# Shaping a minibinder against a Thermotogota thioesterase-like protein

Our target is a fluoroacetyl-CoA-specific thioesterase-like domain-containing protein from Thermotogota, possibly just one domain of it.

Here is its sequence: MTTMGIETTLSNLVGQSQNYQFRVKESDLWQEDPWVLDLKVLSSRALIHRLFEFSHQFLIEHVFGAELAFAVTDLEYRHLAPTPLGSAITVRLTVDYTLRNHVYFQFVAFDEHEEIANGRISRVVLSKDFIGRNIQHKLL

The site is a stretch of strands, with a loop and some helical residues alongside, where hydrophobic and aromatic side chains lie among charges of both signs.

We begin with this 65-residue minibinder: MPELLKEVPEGEVTFSIYQDDDGRYIVAKEFPDGTLLVLAFLKDPSYEYVKETINRNIERYRASQ

Folding the sequences together gives this model.
């Protein structure tokens, strides 16, 4: 895929939104200390992981090309409220703007009661070859 | 849509500063094929700090040549 083709493809995504949903499961729970285990609430780590998965899924579905990488380049995250095990979470991703081969998302996450997190995620679209060339000096 | 504020050509690459609609600054390095790598994404900086950031990256690039 050419750089001009990627730039055009990404610029056409500006303003698009996608909703993603999941339920809080045991592996998503906050467990940094023994005394919080009984609370059975969603961890920020798990929600951030899902945000990375969703932003990648969005790009996989809209940007086509052989051996493209969609690396996370920036994260702005605010966790605003706790969510218990078993709750449904909706994440809305919106493409705020693009710059060449970069995509800047805004996100909001809701449980069944309220907004629980918001922020921004950015990803860069690069070829495998570009990444390989840029790490060559570190492998010598 | 980020606005290009400055470009500094350095050999085969071009360093640049953009500002988005929220006032954030993006310092980047552009390769000949048009690929951009973001070197810094700055929230609420002084413009002096933005200039220091791009200059530091230019100096590092020069030293590596």

Every structure and outcome we will discuss is computed, and none comes from a binding experiment. At each step, a script makes one or more substitutions in the baseline, meaning the best design so far.

## 1. E30H

Let's start in the binder's third strand, where E30 forms a salt bridge with target R100, and put in histidine. The variant is predicted to bind more weakly, so we keep the starting design. No reliable pose emerges, but histidine is mostly neutral, and losing the negative charge beside the arginine is the likely cost.

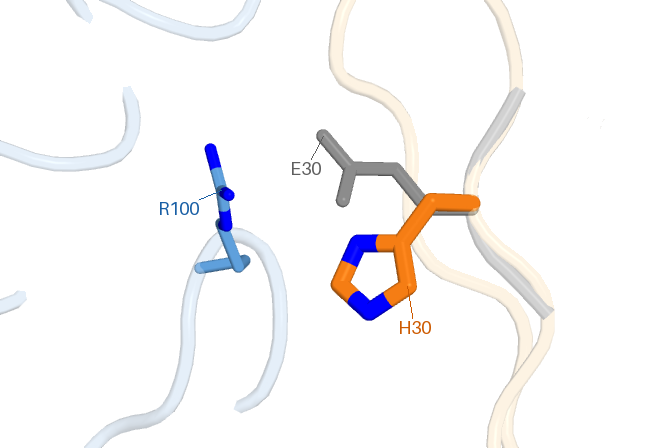
E30H beside target R100, with the old side chain in gray, the new one in orange and the target's residues in blue. Dashes in these pictures mark polar contacts in a single prediction; some don't hold up in repeat predictions, and the text doesn't count them.

## 2. F41G+K43P

Binder F41, in the fourth strand, rests against target D74 and Y104, while K43, in a loop, pairs with target E76. They become glycine and proline. Predicted binding is weaker, and neither is kept. The placement is uncertain, and we cannot divide the blame: glycine removes an aromatic ring, while proline removes a charge and constrains the backbone.

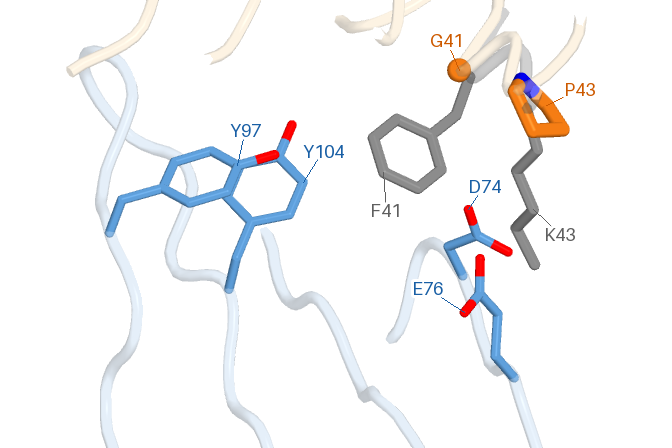
F41G+K43P with target D74, E76, Y97 and Y104.

## 3. D20N

In the binder's second strand, D20 lies against target Y97 and hydrogen-bonds to it. With asparagine there, the design comes out behind in the prediction, and D20 stays. We get no trustworthy pose. Asparagine is nearly the same size, which suggests that the charged carboxylate, a better hydrogen-bond acceptor, is what matters.

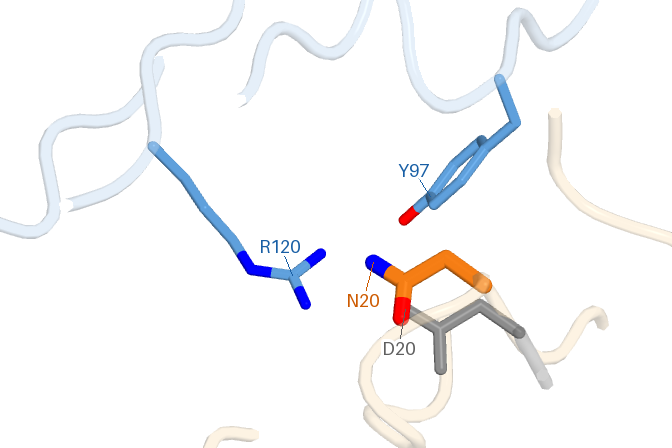
D20N laid onto the earlier design's pose, with target Y97 and R120.

## 4. S16R

On the same strand, binder S16 has no lasting contact with the target. It becomes arginine. This design is predicted to bind more tightly and is our new baseline. The contacts don't explain why: R16 sits near target R100, a like charge, and binder F41 loses its packing against target Y104.

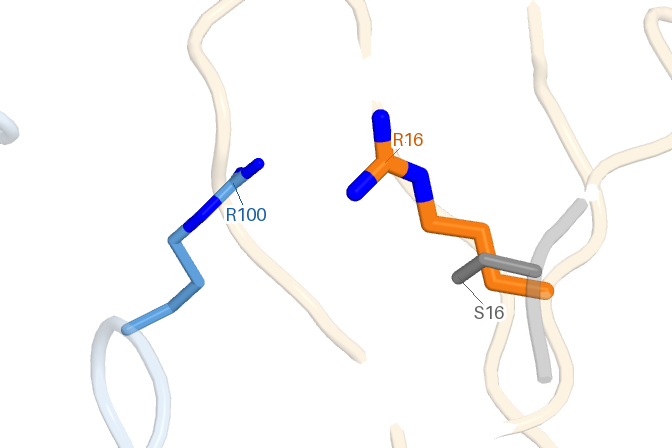
S16R with target R100.

## 5. Y18L

Two residues along, binder Y18 leans on target L99, and leucine takes its place. Predicted binding is far weaker, so the tyrosine remains. The variant cannot be placed with confidence. Since leucine is hydrophobic too, we might infer that this spot needs the reach or flat face of the ring.

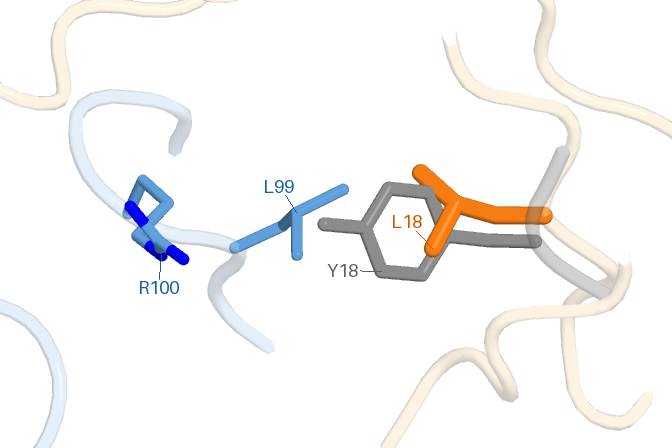
Y18L with target L99 and R100.

## 6. L37T

Now to the binder's fourth strand, where L37 touches target L126 and F130. Changing it to threonine leaves predicted binding about the same, and the baseline keeps leucine. T37 still meets F130 but no longer reaches L126, so that second contact seems dispensable.

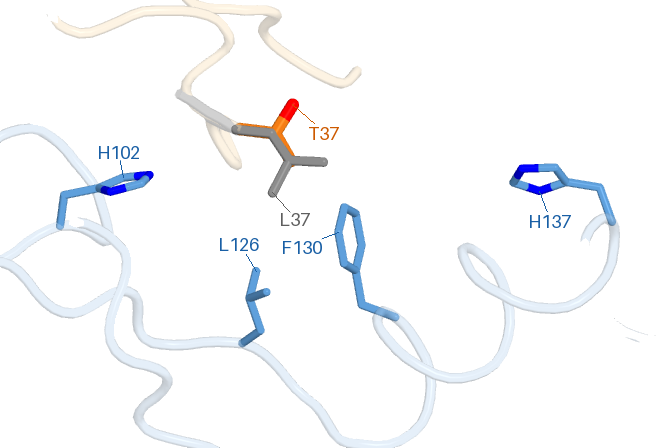
L37T among target H102, L126, F130 and H137.

## 7. M1S+F41Y

At the binder's tip, M1 only grazes target T98, and in the fourth strand F41 now rests on target D74 alone. They become serine and tyrosine. The pair comes out ahead in the prediction, and both join R16 in the baseline.

S1 makes no persistent contact. Y41 packs against target D74 and Y104 and hydrogen-bonds to target Y97, while binder K43 comes near a like charge, target R78. Tyrosine keeps the ring and adds a hydroxyl, which plausibly suits this partly polar patch, but we cannot separate its effect from that of M1S.

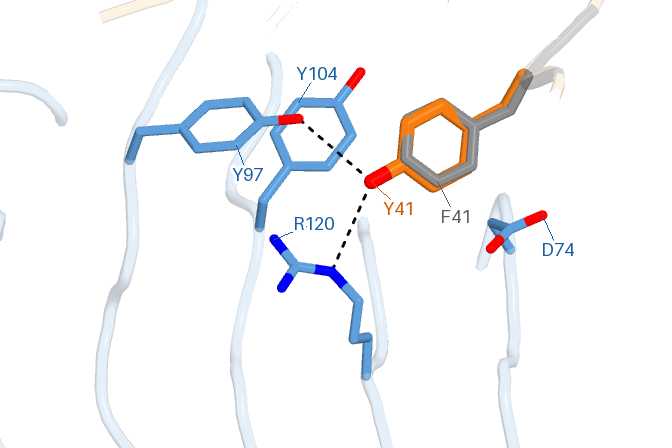
F41Y with target D74, Y97, Y104 and R120.

## 8. I26W

Binder I26, in the third strand, sits against target L99 and Y104. What happens with tryptophan? The design is predicted to bind much more weakly, and we keep isoleucine. There is no dependable pose to inspect, though the double ring is probably too bulky for the space between the two proteins.

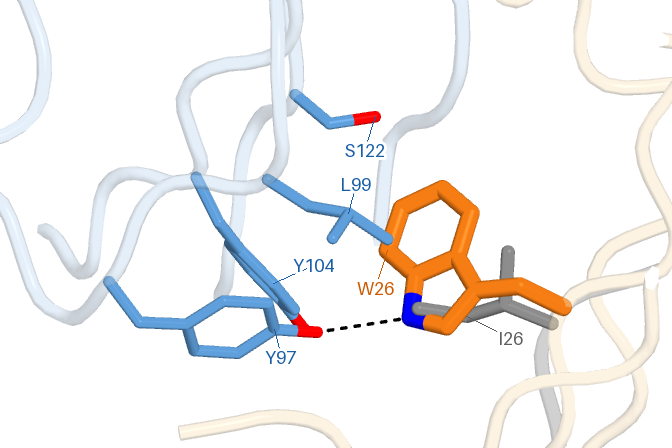
I26W with target Y97, L99, Y104 and S122.

## 9. D20K+L36F

Here lysine replaces binder D20, the hydrogen-bond partner of target Y97. Phenylalanine also replaces L36, a fourth-strand residue that contacts target L99 and R100 and makes backbone hydrogen bonds with target N101 and H102. The result falls far behind in the prediction and is dropped.

Its pose is unresolved. Reversing the charge at position 20 would fit the setback with D20N, but a larger side chain at 36 could also disturb the backbone pairing. Either or both may be responsible.

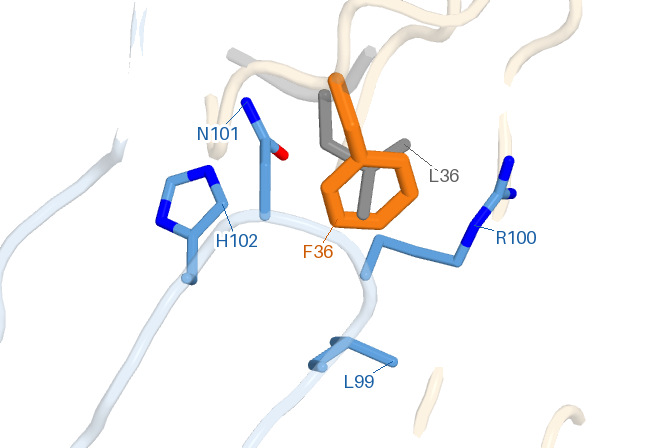
L36F with target L99, R100, N101 and H102.

## 10. Y18L

Leucine replaces binder Y18 again, this time in a baseline carrying S1 and Y41. The old ring still lies on target L99. Once more, predicted binding is far weaker, with no convincing pose, and the baseline holds. The intervening substitutions apparently do nothing to make up for this ring.

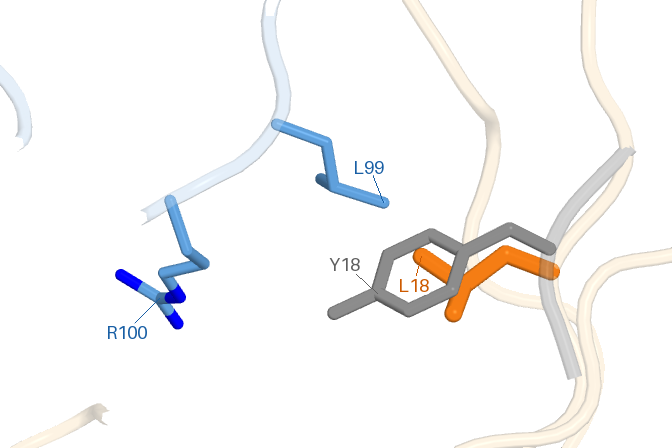
Y18L in the updated baseline, with target L99 and R100.

## 11. Y18A

We stay at binder Y18, with its contact to target L99, and try alanine. This variant is predicted to bind much more weakly and is set aside. Its position on the target is uncertain. Neither a small nor a larger aliphatic side chain stands in for tyrosine, although we cannot tell whether the ring alone would be enough.

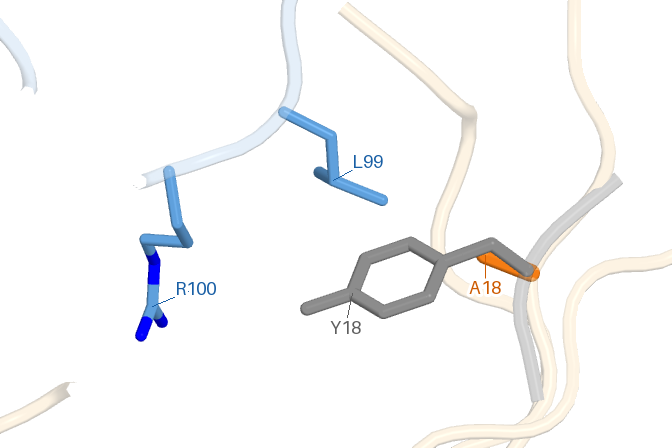
Y18A superimposed on the earlier design's pose, with target L99 and R100.

## 12. T35Y+K43E

Binder T35, in the fourth strand, touches target F130. Binder K43 forms a salt bridge with target E76 and lies near target R78. With tyrosine and glutamate in their places, the design comes out far behind in the prediction, and we retain neither.

Without a reliable pose, we can only reason from chemistry. Glutamate might welcome R78 but would repel E76, and tyrosine might crowd F130. This step does not separate the two effects.

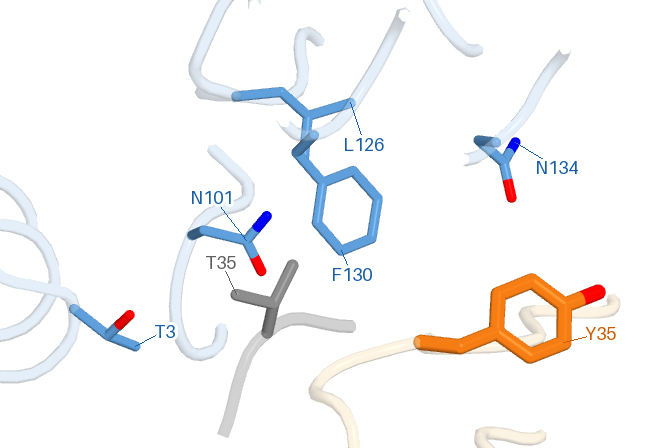
T35Y laid onto the earlier design's pose, with target T3, N101, L126, F130 and N134.

## 13. R24Y

In the binder's third strand, R24 pairs with target E76 and lies against target R120, despite their shared positive charge. It becomes tyrosine. Predicted binding is much weaker, so arginine stays. No clear pose emerges, but the salt bridge is probably worth more than any relief from repulsion.

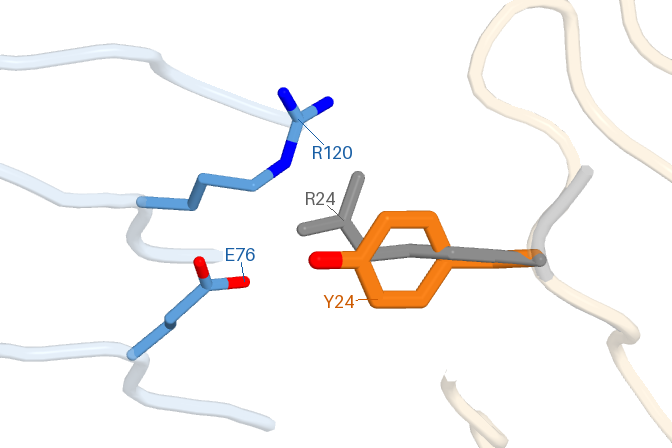
R24Y superimposed on the earlier design's pose, with target E76 and R120.

## 14. E30L

We return to binder E30 and its salt bridge with target R100, now substituting leucine. The design is predicted to bind far more weakly, and the baseline is unchanged.

This time we can inspect the contacts. L30 hardly brushes R100, and binder G34 loses its backbone hydrogen bond to that same arginine. Binder K43 is also no longer close to target R78. As with histidine, the negative charge is gone, and its loss may loosen the neighbouring backbone contact as well.

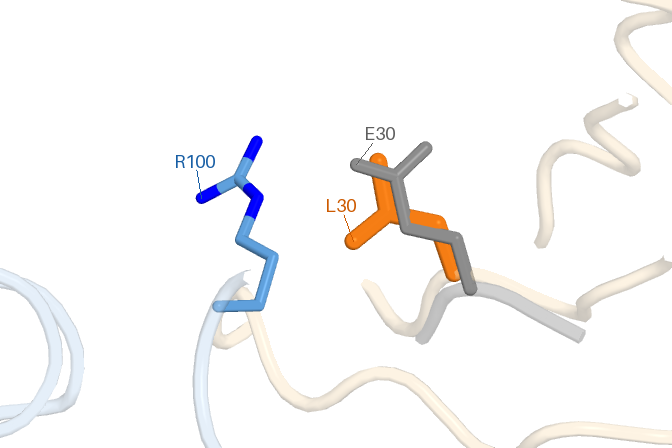
E30L with target R100.

## 15. D21K

Binder D21 sits in the loop between the second and third strands, without a consistent partner on the target. Lysine reverses its charge. Predicted binding is stronger, and this becomes the baseline.

K21 forms a salt bridge with target D96, and binder P2 gains a contact with target L99. The binder had a run of aspartates, D20 to D22, near the acidic D96, so making the unengaged one positive probably improves the charge match.

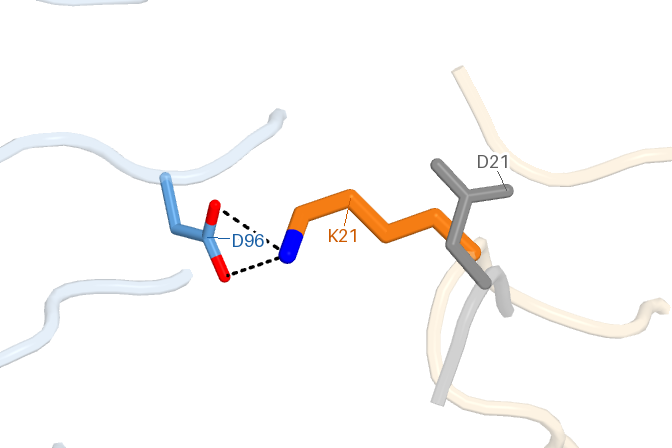
D21K with target D96.

## 16. E30R

Binder E30, still paired with target R100, now becomes arginine. The variant lands far behind in the prediction, and glutamate stays. We have no secure pose, but an attraction has presumably turned into a repulsion. Histidine, leucine and arginine all lack the negative charge, which offers one explanation for all three outcomes.

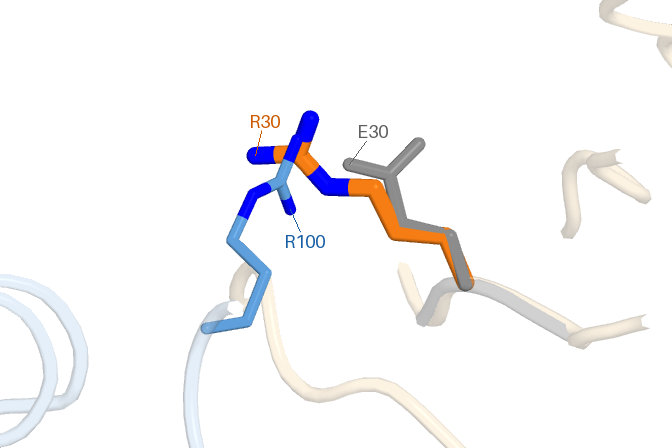
E30R laid onto the earlier design's pose, with target R100.

## 17. D20M

Methionine replaces binder D20, which still touches and hydrogen-bonds to target Y97. The design is predicted to bind much more weakly and is not carried forward.

M20 packs against target Y97, L99 and Y104, but the hydrogen bond is gone. Binder R24 trades its salt bridge with target E76 for one with target D74 and stops packing against target R120, while binder D22 is no longer near target D96. Together with the asparagine result, this suggests that the carboxylate helps organize the surrounding polar contacts in a way that extra hydrophobic packing cannot replace.

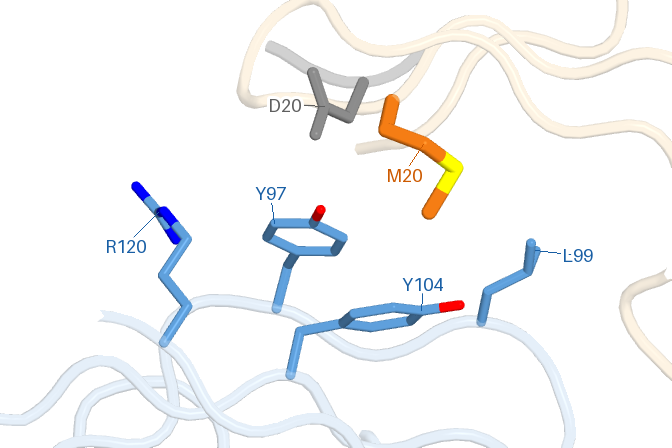
D20M with target Y97, L99, Y104 and R120.

## The resulting design

The best design is the one from step 15, carrying M1S+S16R+D21K+F41Y. It is predicted to bind far more tightly than the starting design, and its interface is modelled with confidence.

Here is its sequence: SPELLKEVPEGEVTFRIYQDKDGRYIVAKEFPDGTLLVLAYLKDPSYEYVKETINRNIERYRASQ

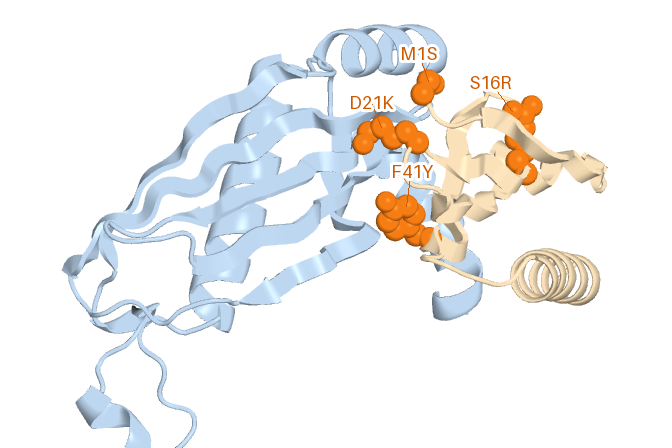
The whole final complex, with the target in pale blue, the binder in pale orange and the side chains that differ from the start as orange spheres.

## What this target wants

So what do the predictions favor? Around target L99, they favor closely fitted packing, with tyrosine at binder position 18 and a modest hydrophobic side chain, isoleucine, at 26. Next to target Y97, they prefer aspartate at 20. Binder Y41 hydrogen-bonds to target Y97 and R120 in the final model, although its predicted benefit appears only together with M1S.

The binder's fourth strand supplies backbone hydrogen bonds, from G34 and L36 to the target's R100 to H102 stretch. Nearby, binder F31, T35 and L37 cover target F130, and position 37 tolerates threonine.

Among the charges, the predictions favor an acid at binder position 30 facing target R100, arginine at 24 facing target E76, and lysine at 21 facing target D96. Binder K43 also pairs with E76, but is never changed alone. Arginine at 16 is favored too, for reasons the contacts leave open.

Finally, the predictions argue against swapping the tyrosine at 18 for an aliphatic residue, putting something as large as tryptophan at 26, or removing the charge at 20, 24 or 30, even when the replacement touches more of the target.